A Small Helical Binder on a DUF4351 Domain

The surface to be covered here is a patch of helix and neighboring loop on a DUF4351 domain-containing protein from Sorangium cellulosum. It is a mixed surface: leucines lie among threonines, a proline and positively charged side chains. The binder is a minibinder of 93 residues, and its first three helices supply the contacts.

Target sequence: MTALGRQGRQAGEREGRQEGQRSTLLKQLRLRFGELPEPVVARVRAADAAQIEGWTERVLTSPTLDDCLTER
Starting binder sequence: PSPEARRIIDQVLRELGEDPEEFTVQQALVAIATAVKRLADRLGMSRSDARSMIKELVARNRARLASEGRETVSRDELRRMMEASLDELEAAA

Folding the sequences together gives this model.
Amino acid sequence: MTALGRQGRQAGEREGRQEGQRSTLLKQLRLRFGELPEPVVARVRAADAAQIEGWTERVLTSPTLDDCLTER
Amino acid sequence: PSPEARRIIDQVLRELGEDPEEFTVQQALVAIATAVKRLADRLGMSRSDARSMIKELVARNRARLASEGRETVSRDELRRMMEASLDELEAAA
């Protein structure tokens, strides 16, 4: 196994994990807040890992969708 | 649990899907928060009181699962956790 082959596999695994995290967050948002506006869905799908992680923490206690997605 | 609480719990469990037999702590806490919010709305609680109860019940359930070393809960356990949380909400209302 070469370093380049290992690098490519790791990048693919990282991208798949990030996409899984986005899908999971969308399900949690829909459970908490109901049907999501299309701009919100697009925003979550375009978000980077740090944003997804932060929103996943906020989904537990935020009173509204807007409050959950507001950055500090 | 009251008939309304029971309906909400069944609804939330259906929305989680019928296939998963176990849930992560995060999934379980989101479900609890959802059920608590829905019942609080039905009881006519103020936004401030509902928010406080959601935070308290989520924190208590998270702390208990952490003290038990749990990383997942079964569907039956989640049902019981929601029942306990909603019973407490109704007692406080």

On the target, the patch includes Q28, L31 and R32, then T56, L60, T61 and P63. On the binder, helix 1 brings E15 and L16 to the target's L31. Helix 2 lays Q26, V30, A33, T34 and R38 across the middle, and helix 3 places R51 against P63 and K55 against T61. Structures and outcomes alike are computed, not measured; every verdict on binding rests on a predicted score for the interface. Each mutant is compared with the working design, the best one so far.

(1) The first mutant carries A33->L, in the middle of helix 2. It ranks worse than the working design, which stays as it is. A33 rests on the target's R32; L33 keeps that contact and adds L60. Yet on helix 3, R51 loses P63 and K55 loses T61. Perhaps the bulkier leucine gains locally at the expense of helix 3's fit.

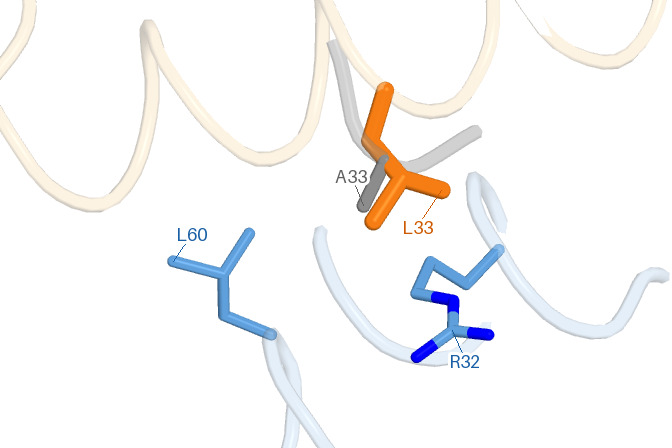
Close-up of A33->L with the target's R32 and L60; the old side chain is gray, the new one orange and the target's residues blue. Each close-up shows one of several predicted models, with close polar atoms joined by dashes; the text counts only contacts that most of the models share.

(2) Next comes L16->R, on helix 1. Predicted affinity is far lower, and the substitution is dropped. L16 sits against the target's L31, one nonpolar side chain on another. With arginine the model finds no placement it can trust, so there are no new contacts to read. A likely reason is that a charged side chain is a poor partner for leucine.

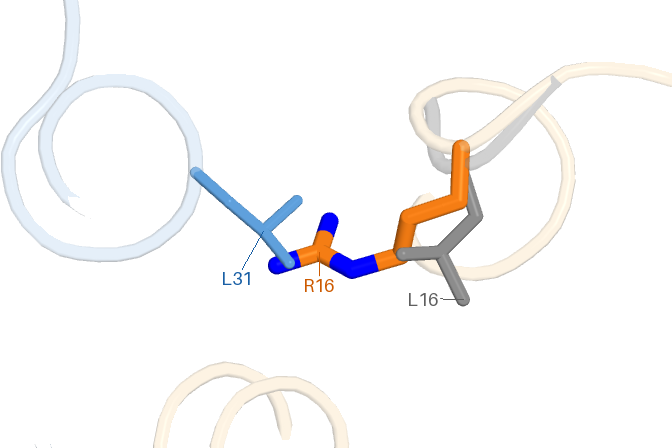
Close-up of L16->R, laid onto the earlier design's pose, with the target's L31.

(3) On helix 3, the substitution is R51->K. The calculation sees almost no difference, and the working design keeps its arginine. R51 lies against the target's P63, and K51 does the same, while T34 picks up R32. Both side chains are long and positively charged, which probably explains why the exchange matters so little.

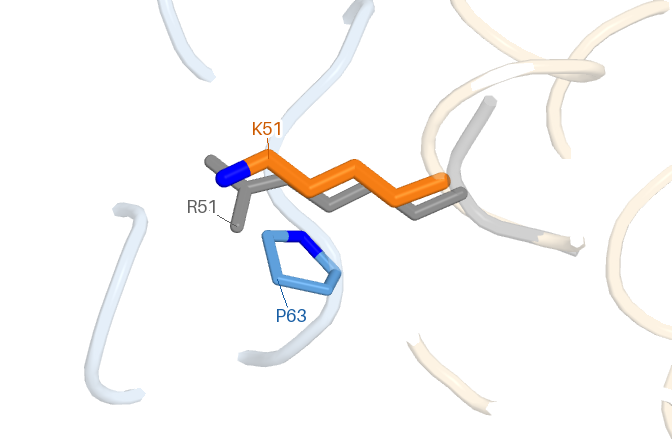
Close-up of R51->K with the target's P63.

(4) Back on helix 2, the mutant has V30->T. It is a far poorer predicted binder, so V30 stays. The valine touches the target's Q28, R32 and L60. Threonine is similar in size but carries a hydroxyl, and the model no longer settles on a dependable pose. The added polarity may be what this partly nonpolar spot tolerates badly.

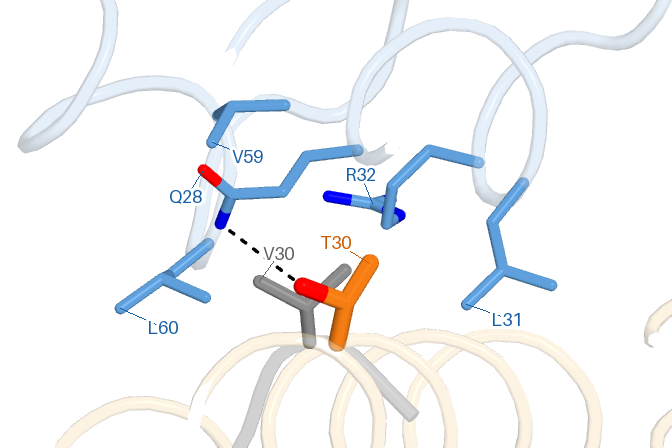
Close-up of V30->T with the target's Q28, L31, R32, V59 and L60.

(5) Q27->L is made near the start of helix 2. This mutant is predicted to bind more tightly, and it becomes the working design. Q27 has no lasting contact with the target; L27 grazes the target's K27, Q28 and L31, and V30 now also reaches L31. The contacts are light, but a nonpolar side chain plausibly suits the edge of L31 better than glutamine does.

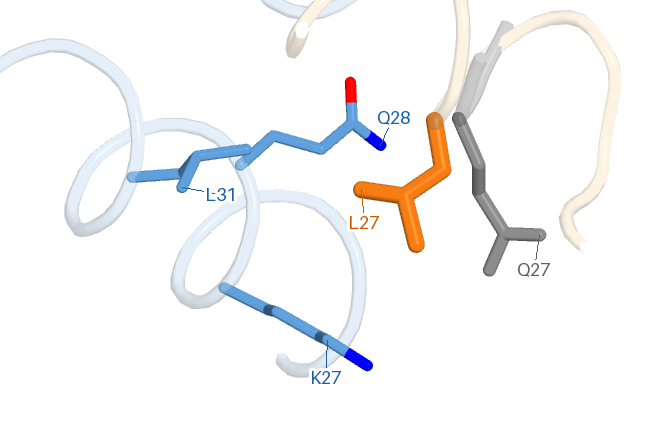
Close-up of Q27->L with the target's K27, Q28 and L31.

(6) The substitution I54->A trims a side chain on helix 3. It is strongly disfavored by the calculation and goes no further. I54 fits against the target's T61, whereas A54 has no stable contact. On helix 2, A33 also loses R32 and K37 loses P63. Alanine is probably too short to fill the space that isoleucine occupies.

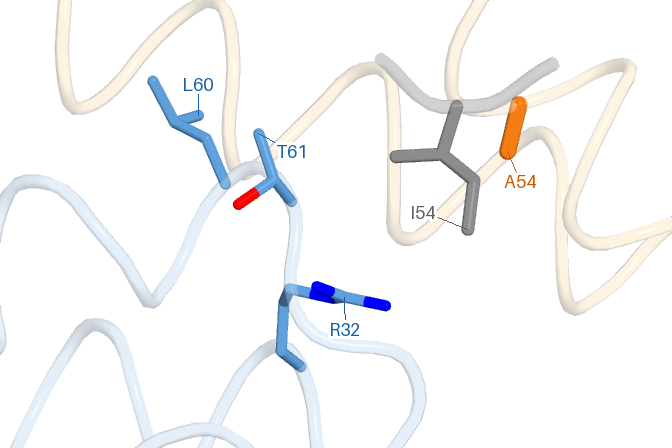
Close-up of I54->A with the target's R32, L60 and T61.

(7) Here A31->K puts a long, charged side chain on helix 2. The mutant ranks far worse, and A31 is retained. That alanine only brushes the target's L31. With lysine in its place, the predicted pose is too uncertain to interpret. Size and charge beside a leucine are both plausible culprits, and this single substitution cannot separate them.

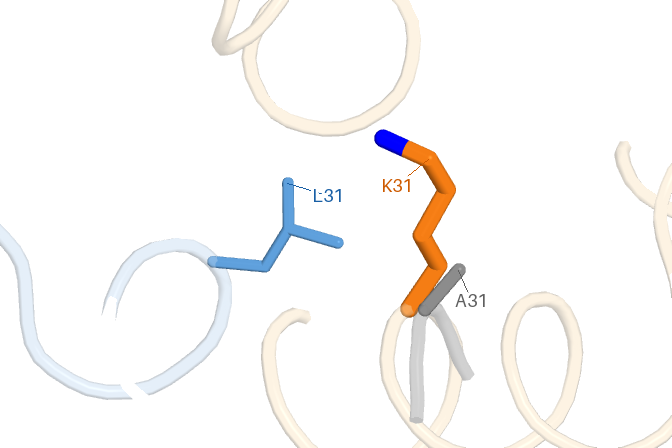
Close-up of A31->K with the target's L31.

(8) Three substitutions on helix 2 arrive together: V30->A, A33->S and K37->Y. The combination is favored by the calculation and becomes the working design. A30 keeps Q28 but gives up L31 and R32. S33 trades its contact with R32 for a side-chain hydrogen bond to the backbone of L60. Y37, where lysine met only P63, now covers R32, T61, S62 and P63 and hydrogen-bonds to the backbone of T61. The broad tyrosine looks like a good match for this surface, but the mutant alone cannot say which substitution earns the gain.

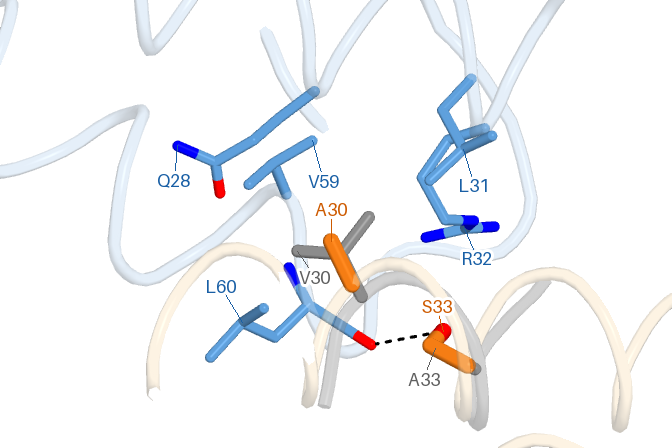
Close-up of V30->A and A33->S with the target's Q28, L31, R32, V59 and L60.

(9) Position 37 changes again, this time Y37->N. Predicted affinity drops sharply, and Y37 remains. N37 makes only slight contact with R32 and P63, and the hydrogen bond to T61 is gone. Nearby, Q26 loses T56 and L60. Asparagine is polar but small and has no ring, so it probably cannot cover what tyrosine covers.

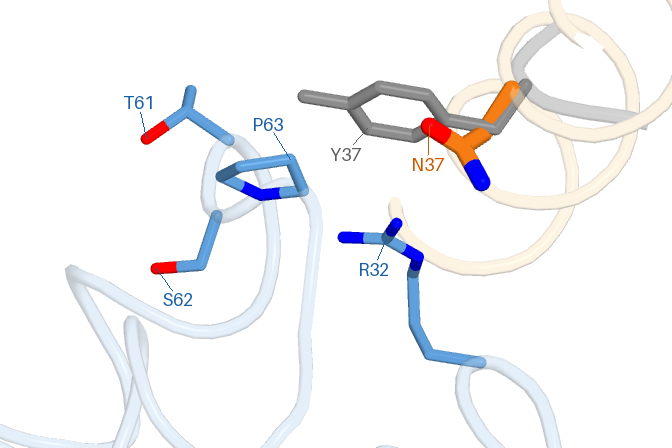
Close-up of Y37->N with the target's R32, T61, S62 and P63.

(10) A30->V restores the valine at position 30 while S33 and Y37 stay in place. The mutant ranks better and is the new working design. V30 touches Q28 and R32, where A30 touches only Q28, although L27 loses the target's K27 and L29 loses L60. The larger nonpolar side chain seems worth that price. It also suggests that V30->A was not what helped the earlier trio.

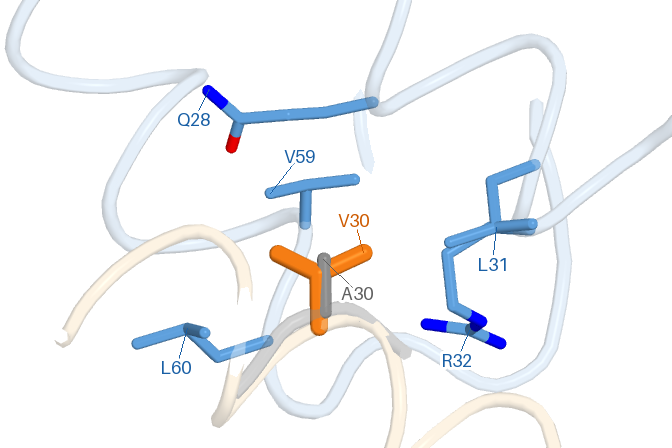
Close-up of A30->V with the target's Q28, L31, R32, V59 and L60.

(11) This mutant combines P1->S, Y37->F and S67->A. It comes out about level with the working design, which is left unchanged. Positions 1 and 67 have no stable target contact before or after. F37 still covers R32, T61, S62 and P63 but lacks the hydrogen bond to T61. The aromatic ring may therefore matter more than the hydroxyl, though the two companion substitutions leave some doubt.

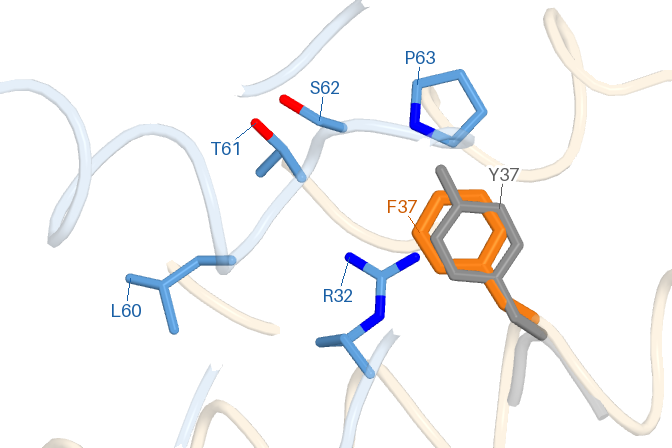
Close-up of Y37->F with the target's R32, L60, T61, S62 and P63.

(12) R51->W sets a large aromatic side chain on helix 3. It is a far poorer predicted binder, and R51 stays. Taken alone, the new residue looks busy: W51 meets R32, T61 and P63, where arginine meets only P63. But Y37 loses R32 and T61, including its hydrogen bond. The bulky tryptophan probably competes with tyrosine for the same surface.

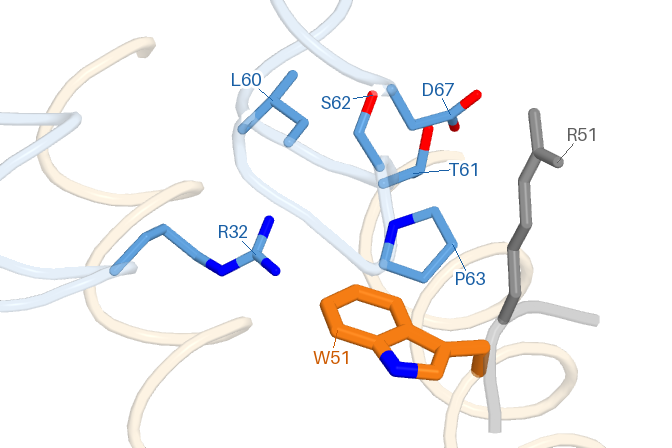
Close-up of R51->W with the target's R32, L60, T61, S62, P63 and D67.

(13) Another trio follows: E15->I, Q26->S and S33->W. Together they are predicted to bind far more weakly, and none is kept. I15 settles on L31, and W33 covers R32 and L60 but loses the serine's hydrogen bond. S26 keeps its hydrogen bond to Q28 but loses the one to the backbone of T56, along with its other contacts. Y37 again loses R32 and T61. Shorter reach at 26 and added bulk at 33 are both possible causes; the bundle does not tell them apart.

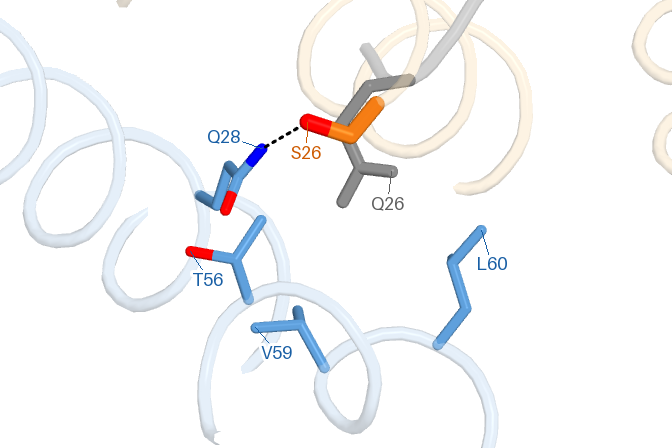
Close-up of Q26->S with the target's Q28, T56, V59 and L60.

(14) L27->F enlarges the nonpolar side chain near the start of helix 2. Its rank is much the same as before, and leucine stays. L27 lightly touches the target's K27 and Q28; F27 presses on both and adds T24, while V30 gains L31. These extra contacts bring no predicted benefit, and the contacts themselves do not show why.

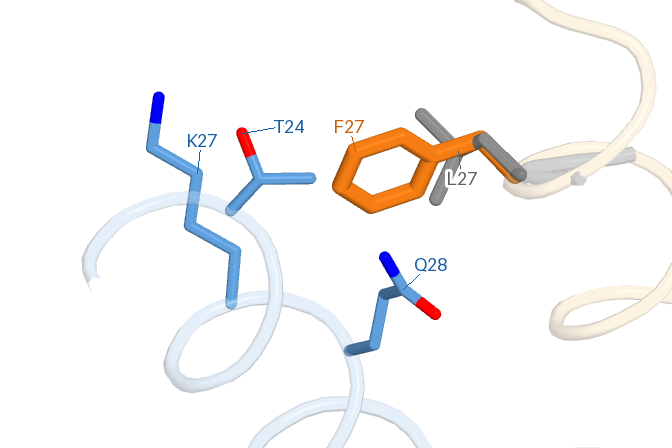
Close-up of L27->F with the target's T24, K27 and Q28.

(15) With Y37->I, position 37 receives a nonpolar side chain without a ring. The calculation disfavors it heavily, so tyrosine holds its place. I37 only skims R32; T61, S62 and P63 are all lost, as is the hydrogen bond. Being nonpolar is evidently not enough in the model, and the missing aromatic ring is the likely reason.

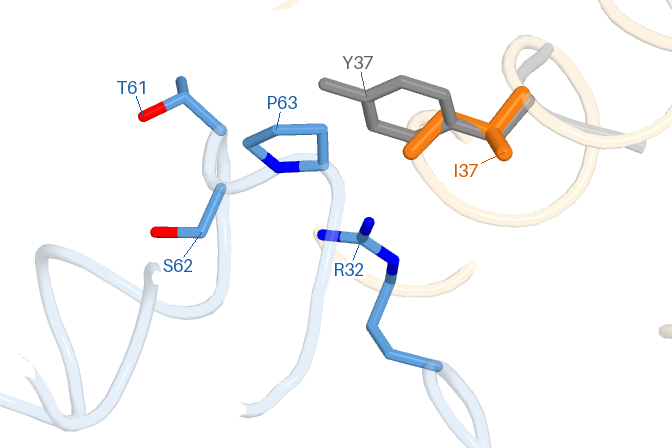
Close-up of Y37->I with the target's R32, T61, S62 and P63.

(16) The next mutant joins E15->Q, Q26->L and R62->K. It ranks far worse, and all three substitutions are discarded. Q15 rests on L31. L26 keeps L60 but gives up Q28, T56 and both hydrogen bonds. K62 loses the salt bridge that R62 makes with the target's E57, despite keeping the positive charge. The lost polar contacts may well be costly, but the blame cannot be divided among the three.

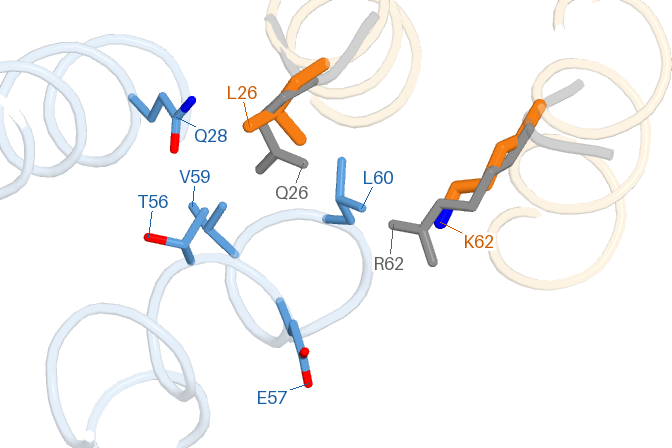
Close-up of Q26->L and R62->K with the target's Q28, T56, E57, V59 and L60.

(17) On helix 1, E15->D shortens an acidic side chain. Predicted affinity is essentially unchanged, and the working design is kept. E15 and D15 alike make only faint contact with L31, while V30 gains L31 and T34 gains R32. With the charge preserved and so little contact at stake, a small effect is unsurprising.

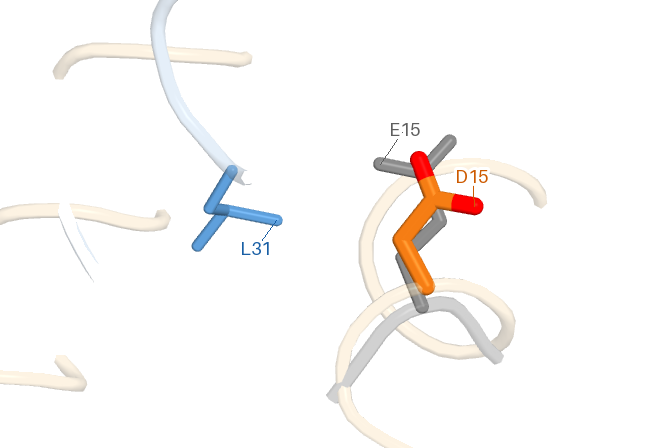
Close-up of E15->D with the target's L31.

The best design overall is therefore the one that emerges from mutant 10. It differs from the start by Q27->L, A33->S and K37->Y, with V30 back in place, and it ranks far better than the start.

Final binder sequence: PSPEARRIIDQVLRELGEDPEEFTVQLALVAISTAVYRLADRLGMSRSDARSMIKELVARNRARLASEGRETVSRDELRRMMEASLDELEAAA

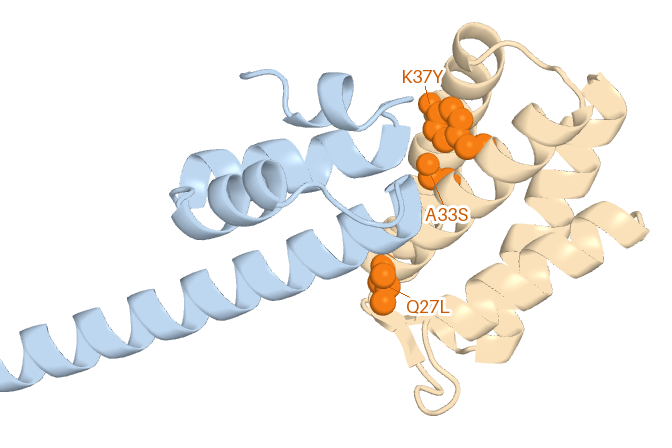
The whole final complex, with the target in pale blue, the binder in pale orange and the side chains that differ from the start shown as orange spheres.

What does this target want from a binder? Around R32 and the T61 to P63 stretch, the predictions favor a broad aromatic side chain at position 37. Tyrosine serves, phenylalanine appears to, and asparagine and isoleucine do not. Beside it, position 51 favors a long, positive side chain, arginine or lysine, over a tryptophan that crowds the same surface. I54 should keep its bulk against T61.

Along L31 and its neighbors, the predictions favor nonpolar side chains: leucine at 16, valine at 30, and leucine or phenylalanine at 27. They disfavor arginine at 16, threonine at 30 and lysine at 31. Position 15 tolerates either acid.

Other lessons are less certain. Q26, with its hydrogen bonds to Q28 and T56, and R62, with its salt bridge to E57, look worth keeping, but their replacements were tried only in company. Serine at 33 arrives in a successful group and is never tested alone, though leucine there ranks worse in the starting design. The broadest caution comes from A33->L and R51->W: a larger side chain can add contacts of its own and still make a poorer predicted binder when its neighbors lose theirs.